The target is a YabP/YqfC family sporulation protein from Clostridia. Its site is a set of strands and adjoining loops, where a hydrophobic patch lies beside polar and charged residues.

Target sequence: MGEKTDKVRFGLTGGTIRTEILGSRRLILEGCDGIVEYGAEEIGFRCGRQQVWVKGKNLQLVRVEEDSAVLTGKIEEVAYR

The binder is an antibody Fv, with its heavy chain (HC) and light chain (LC) each numbered sequentially. Residues without a chain label belong to the target.

Starting design: VH: QVQLVQSGAEVKKPGSSVKVSCKASGGSFDVPVINWVRQAPGQGLEWMGGIVPVIDIANYAQKFQGRVTITADKSTSTAYMELSSLRSEDTAVYYCARQDPDYENSGYVLAVWGQGTTVTVSS VL: QSVLTQPPSASGTPGQRVTISCSGSSSNIGDTYVNWYQQLPGTAPKLLIYDDNERPSGVPDRFSGSKSGTSASLAISGLQSEDEADYYCAAREDGSLNLVFGGGIKLTVL

Modelled complex:
Amino acid sequence: MGEKTDKVRFGLTGGTIRTEILGSRRLILEGCDGIVEYGAEEIGFRCGRQQVWVKGKNLQLVRVEEDSAVLTGKIEEVAYR
Amino acid sequence: QVQLVQSGAEVKKPGSSVKVSCKASGGSFDVPVINWVRQAPGQGLEWMGGIVPVIDIANYAQKFQGRVTITADKSTSTAYMELSSLRSEDTAVYYCARQDPDYENSGYVLAVWGQGTTVTVSS
Amino acid sequence: QSVLTQPPSASGTPGQRVTISCSGSSSNIGDTYVNWYQQLPGTAPKLLIYDDNERPSGVPDRFSGSKSGTSASLAISGLQSEDEADYYCAAREDGSLNLVFGGGIKLTVL
Repeated sequence: MGEKTDKVRFGLTGGTIRTEILGSRRLILEGCDGIVEYGAEEIGFRCGRQQVWVKGKNLQLVRVEEDSAVLTGKIEEVAYR
Repeated sequence: QVQLVQSGAEVKKPGSSVKVSCKASGGSFDVPVINWVRQAPGQGLEWMGGIVPVIDIANYAQKFQGRVTITADKSTSTAYMELSSLRSEDTAVYYCARQDPDYENSGYVLAVWGQGTTVTVSS
Repeated sequence: QSVLTQPPSASGTPGQRVTISCSGSSSNIGDTYVNWYQQLPGTAPKLLIYDDNERPSGVPDRFSGSKSGTSASLAISGLQSEDEADYYCAAREDGSLNLVFGGGIKLTVL
């Protein structure tokens, strides 16, 4: 169970969501503008009106830029909501 | 070459508060979790809590919930730990320590440690 | 009481192999990675082993880590006088960002 946040903004975007998974250990997410929830088993991203949720084990952010984030860990599920 | 430099030693009276700073240099501040660990004289390491600066959310060990506040100032790359309602048993060295993203397989390694801040609580 | 259990002390003589244990549960050691920290007298802790069994740059290969189930071990081969220190295991508590430490073990080199 991860820690919830009210609203976090780390860039401006309205573009297309792009999700890249490199093996089962690294995920690059573009087109998102904030973090909804951050935990070792689940990280949720706000991407305009949509959310992208990543579930797994030992998840952590490695980099956060204006409209992109990189995370590592054992990636088990990616859901668009 | 990330370094953590902490504020100097403090002597406090019971019932007061202490706020220790931890300034980071030589790397990204926003993403790594900044942790606080204390060590009473002759005792072991005790995790107090940590903060993820990018989301400005802190997590605390149950023992310290309600007495500790951990914050981060991204513009100065400085984390703070404030412990209130001090008692003599809070006398300890307080360390900040951070994860290093270069340890890609581990999520929660304390790779870099500050030099420690001695807080003495005495009447 | 520490969430992770370590014996309070251990000893060895130069050249010997010593093993330092750390016991936890399925919700920490069993489901997460174990890290080991060395603390020399009067200094801040230093990362010694990460991800159960990996060594950071600069840590001699006579230090090794292992994990089985809910227990972890740190082995020191070819024991040297400078290995006299306190050793702590640590892990993440599954389901949170919280870390837990062992109580520490004082290693004496005789």

Every structure and binding outcome here is computed, and none is measured. At the start, CDR-H1 and CDR-H2 cover Ile35, Tyr38 and Leu61 through Val64, CDR-H3 reaches Arg25, Arg26 and Gln60, and CDR-L3 meets Ala40, Glu41, Lys57 and Asn58. Each variant is made from, and compared with, the incumbent, the best design so far.

## HC Q99E

HC Gln99, in CDR-H3, only grazes Gln60. Glutamate here is predicted to weaken binding, and the starting design stays. No reliable pose emerges, but the side chains are nearly the same shape, so the cost may lie in adding a charge or losing a hydrogen-bond donor.

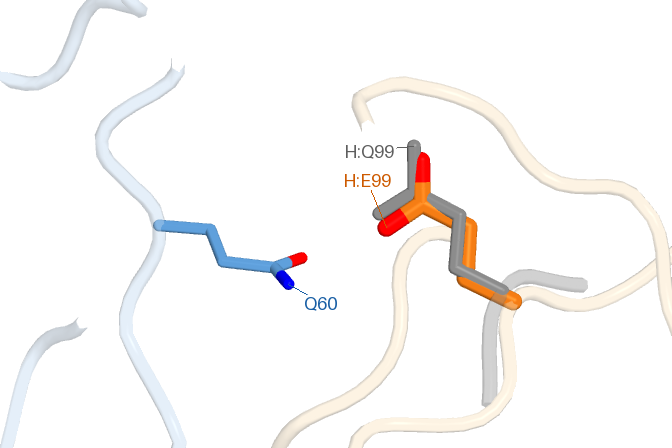
HC Q99E beside Gln60, overlaid on the earlier pose, with the old side chain gray, the new one orange and target residues blue. The close-ups each come from a single predicted structure, whose polar contacts are dashed; some don't hold up in repeat predictions, and the text doesn't count them.

## HC Y108K and LC G95S

HC Tyr108 in CDR-H3 rests against Ala40 and Asn58 and hydrogen-bonds to the Leu59 backbone, while LC Gly95 in CDR-L3 makes a backbone hydrogen bond with Glu41. Predicted binding weakens, and the pair is dropped. The pose is uncertain. Lysine probably cannot stand in for the ring and hydroxyl, though the serine may contribute.

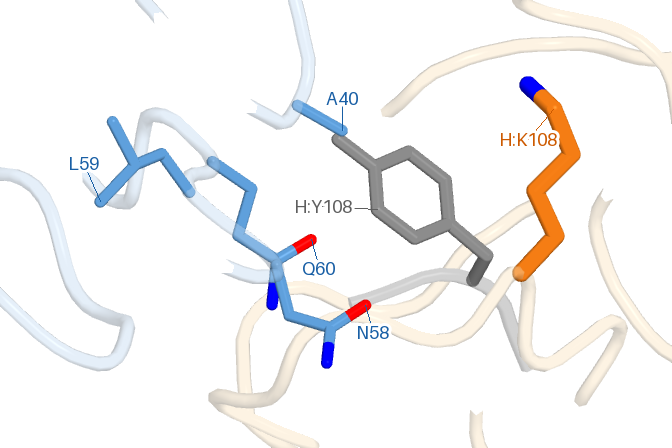
HC Y108K overlaid on the earlier pose, with Ala40, Asn58, Leu59 and Gln60.

## HC V52Y

In CDR-H2, HC Val52 sits against Tyr38. This replacement is predicted to weaken binding and is not kept. The variant cannot be placed with confidence; a tyrosine ring may simply be too bulky here.

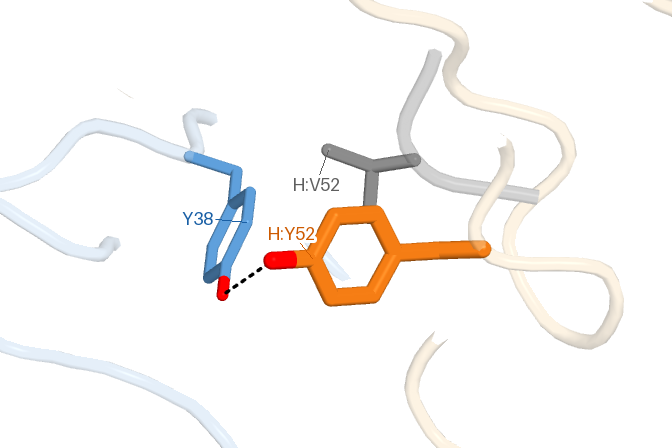
HC V52Y next to Tyr38.

## HC N59L and LC S96Y

HC Asn59 in CDR-H2 brushes Glu3, and LC Ser96 in CDR-L3 lightly touches Met1, Ala40 and Glu41. The prediction is for much weaker binding, so the incumbent stands. There is no dependable pose, and such faint original contacts do not explain the size of the loss.

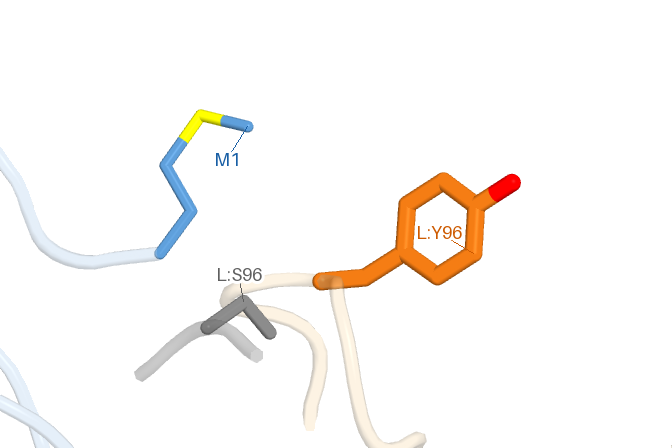
LC S96Y near Met1, overlaid on the earlier pose.

## HC S106N and LC D94L

HC Ser106 in CDR-H3 has a backbone hydrogen bond with Gln60. LC Asp94 in CDR-L3 forms a salt bridge with Lys57 but lies near the like-charged Glu41. Together the replacements are expected to weaken binding, and neither is kept. Without a trustworthy pose, crowding by asparagine and a leucine stranded among charges are both only possibilities.

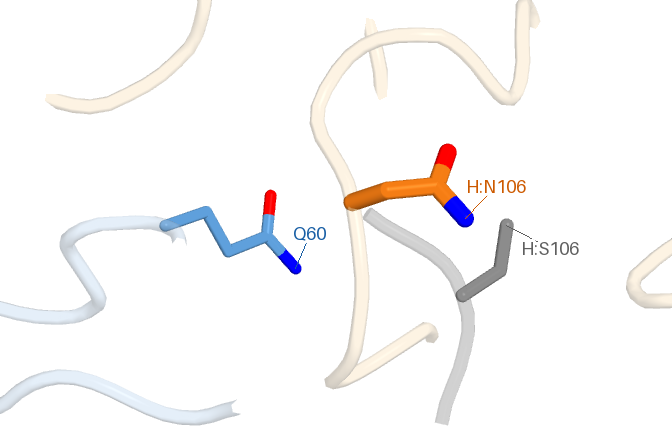
HC S106N and Gln60, overlaid on the earlier pose.

## HC I55L, N59Y and N105W

HC Ile55 in CDR-H2 nestles against Val8, Ile35 and Tyr38, HC Asn59 skims Glu3, and HC Asn105 in CDR-H3 hydrogen-bonds to Arg25. Predicted binding is about unchanged, leaving the incumbent in place.

In a shifted pose, HC Leu55 keeps the same partners, HC Tyr59 meets Tyr38, and HC Trp105 makes a backbone hydrogen bond with Arg26. New backbone bonds along Asn58 to Gln60 may offset losses that include the salt bridge between HC Glu104 and Arg26.

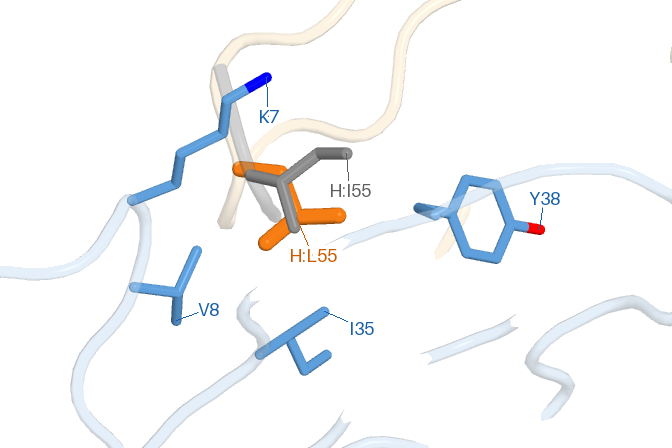
HC I55L among Lys7, Val8, Ile35 and Tyr38.

## LC Y33R and R92K

LC Tyr33 in CDR-L1 just reaches Arg25 and Asn58. LC Arg92 in CDR-L3 contacts Ala40, pairs with Glu41 and hydrogen-bonds to Asn58. This variant is predicted to weaken binding greatly and is discarded. No pose is well defined. Placing an arginine near Arg25 plausibly causes repulsion, but the two replacements are not tested separately.

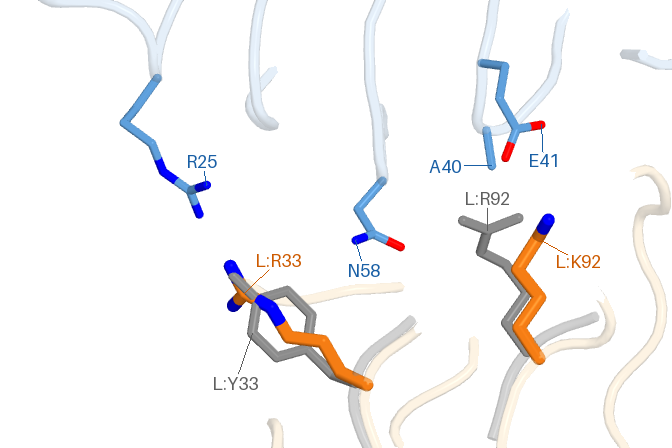
LC R92K and Y33R overlaid on the earlier pose, with Arg25, Ala40, Glu41 and Asn58.

## HC V54F and N105Q

HC Val54 in CDR-H2 leans on Val64, and HC Asn105 bonds to Arg25. Modelled binding stays about level, so neither replacement is adopted.

The pose moves, with HC Phe54 still on Val64 and HC Gln105 only skirting Arg26 and Thr72. LC Arg92 trades its Glu41 salt bridge for a bond to the Leu59 backbone, one of several exchanges that seem to cancel.

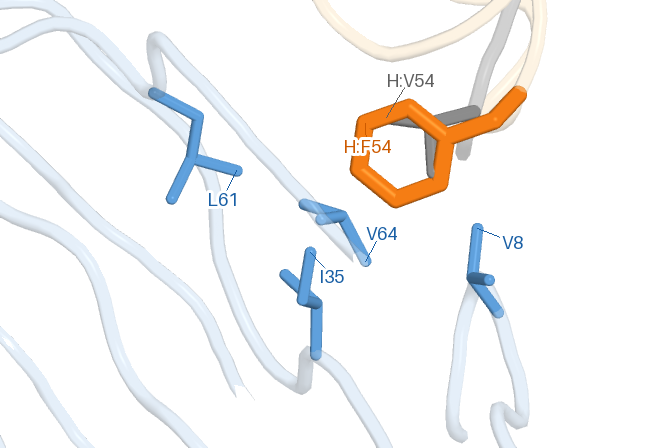
HC V54F with Val8, Ile35, Leu61 and Val64.

## HC I55F, LC D31Q and LC G95T

HC Ile55 contacts Val8, Ile35 and Tyr38, LC Asp31 in CDR-L1 grazes Asn58, and LC Gly95 has its backbone bond with Glu41. Little change in binding is predicted, and the incumbent remains.

HC Phe55 lies on Asp33, Gly34, Ile35 and Val64 in an altered pose, while HC Val31 loses Leu61 through Arg63. LC Gln31 still grazes Asn58, and LC Thr95 has no stable partner. The larger ring appears to relocate packing more than add to it.

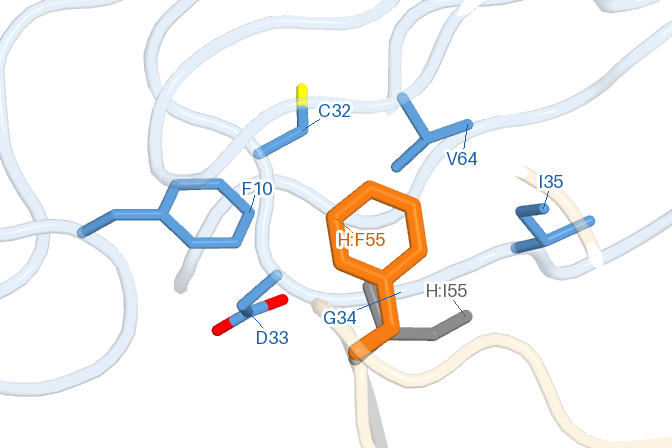
HC I55F with Asp33, Gly34, Ile35 and Val64, the old binder overlaid on the new pose.

## HC V52L, HC N105Y and LC L97N

HC Val52 touches Tyr38, HC Asn105 bonds to Arg25, and LC Leu97 in CDR-L3 covers Gly39 and Ala40. The variant roughly matches the incumbent in predicted binding and is set aside.

HC Leu52 retains Tyr38, suggesting that a somewhat larger aliphatic group fits. HC Tyr105 makes a backbone hydrogen bond with Thr72, and LC Asn97 has only faint contacts. Backbone bonds gained elsewhere may balance LC Arg92 losing its bonds to Glu41 and Asn58.

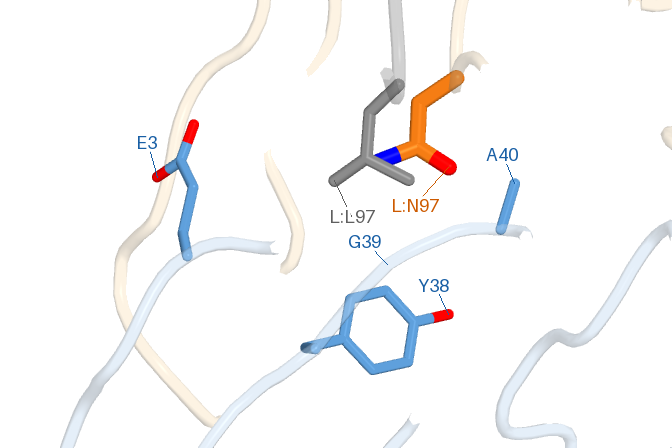
LC L97N beside Glu3, Tyr38, Gly39 and Ala40.

## HC V54I, HC I55V and LC R92Q

HC Val54 lies on Val64, HC Ile55 on Val8, Ile35 and Tyr38, and LC Arg92 engages Ala40, Glu41 and Asn58. The combination is predicted to strengthen binding and becomes the incumbent.

HC Ile54 keeps Val64, and HC Val55 adds Thr5 to the earlier partners. LC Gln92 retains only the Asn58 hydrogen bond, while LC Asp31 gains a salt bridge with Lys57. The branched pair may fit the hydrophobic patch better, though no single replacement can be credited. The Glu41 salt bridge appears dispensable.

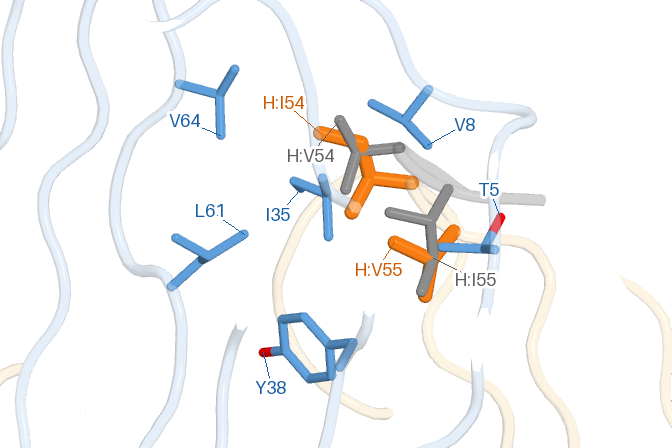
HC I55V and V54I against Thr5, Val8, Ile35, Tyr38, Leu61 and Val64.

## HC V52A and N105F

HC Val52 rests on Tyr38, while HC Asn105 now only brushes Arg25, Arg26 and Thr72. Computed binding hardly moves, and the incumbent is retained.

Although the pose shifts, HC Ala52 still reaches Tyr38. HC Phe105 scarcely meets Arg26 and Thr72, which suggests that a ring finds little to grip there.

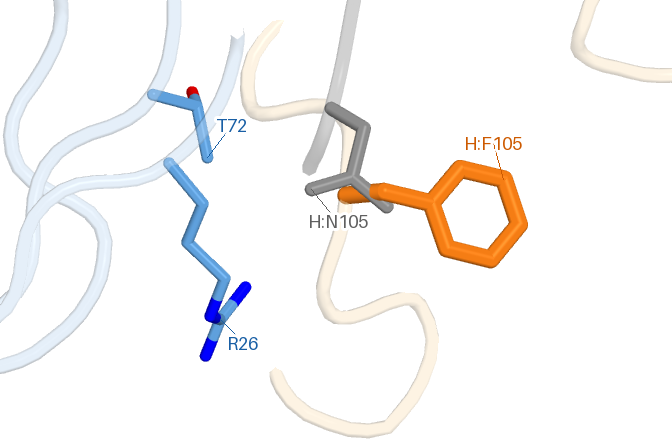
HC N105F near Arg26 and Thr72.

## LC Y33W and D94S

In the incumbent, LC Tyr33 lies against Asn58, and LC Asp94 sits near Glu41 with no salt bridge to compensate. Predicted binding strengthens, and both replacements carry forward.

LC Trp33 lies against Arg25, and LC Ser94 lightly touches Lys57. HC Glu104 gains a salt bridge with Arg63, while LC Gln92 loses its hydrogen bond to Asn58. A broad indole suits an arginine neighbour, and removing the acid should ease repulsion; either could account for the gain.

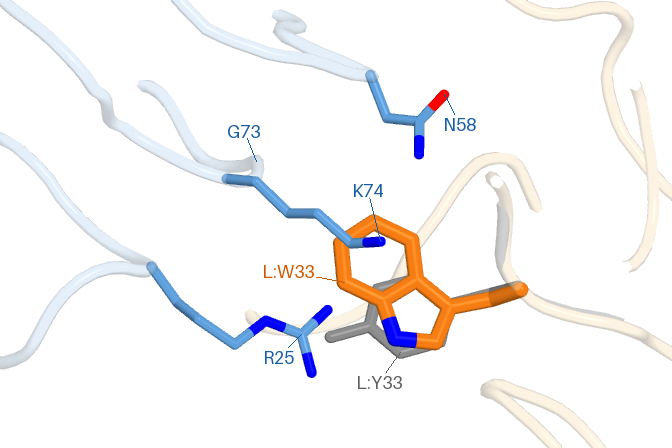
LC Y33W with Arg25, Asn58, Gly73 and Lys74, the old binder overlaid on the new pose.

## HC N105A and LC L97I

HC Asn105 skims Arg26 and Thr72, and LC Leu97 contacts Ala40. Stronger binding is predicted, making this variant the incumbent.

HC Ala105 and LC Ile97 touch those same partners only lightly, and the bridge from HC Glu104 to Arg63 disappears. The contacts do not explain the improvement.

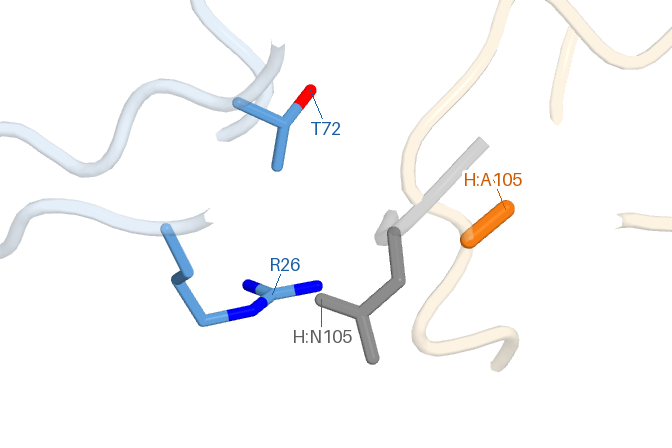
HC N105A beside Arg26 and Thr72.

## HC V33S

HC Val33, in CDR-H1, has no consistent contact with the target. Serine is predicted to strengthen binding and is kept.

HC Ser33 has no lasting contact either, but HC Ile57 now reaches Tyr38. The effect is probably indirect, perhaps because a smaller side chain lets the neighbouring loops settle.

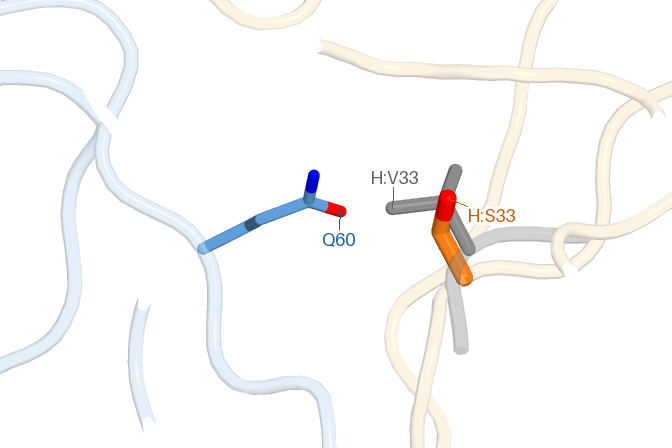
HC V33S shown with Gln60.

## The resulting design

The best design carries HC V33S, V54I, I55V and N105A with LC Y33W, R92Q, D94S and L97I. It is predicted to bind far more strongly than the start, and its interface is modelled with confidence.

Final design: VH: QVQLVQSGAEVKKPGSSVKVSCKASGGSFDVPSINWVRQAPGQGLEWMGGIVPIVDIANYAQKFQGRVTITADKSTSTAYMELSSLRSEDTAVYYCARQDPDYEASGYVLAVWGQGTTVTVSS VL: QSVLTQPPSASGTPGQRVTISCSGSSSNIGDTWVNWYQQLPGTAPKLLIYDDNERPSGVPDRFSGSKSGTSASLAISGLQSEDEADYYCAAQESGSINLVFGGGIKLTVL

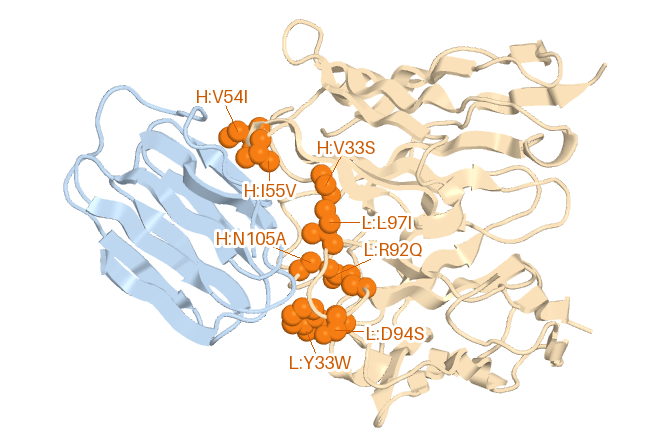
The whole final complex, with the target pale blue, the binder pale orange and side chains that differ from the start as orange spheres.

## What the predictions favor

The hydrophobic patch favors aliphatic side chains of modest size. HC Val31 covers Leu61 through Val64, and HC Val52, Ile54, Val55 and Ile57 together cover Val8, Ile35, Tyr38 and Val64. Variants with phenylalanine at HC 54 or 55 bring no predicted gain.

The stretch from Asn58 to Gln60 favors hydrogen bonds, many involving backbone. HC Gln99 and Gly107 bond to Gln60, HC Tyr108 to Leu59, and LC Glu93, Gly95 and Ser96 to Asn58. The target's basic residues take acids or a broad ring: HC Asp102 pairs with Arg63, LC Asp31 with Lys57 and Lys74, and LC Trp33 lies on Arg25.

The predictions also favor serine at HC 33 and, within combined variants, alanine at HC 105 and neutral polar residues at LC 92 and 94. The clearest things to avoid are glutamate at HC 99 and tyrosine at HC 52. Lysine at HC 108, arginine at LC 33 and larger side chains at HC 106 or LC 96 are also suspect, though each appears only alongside another replacement.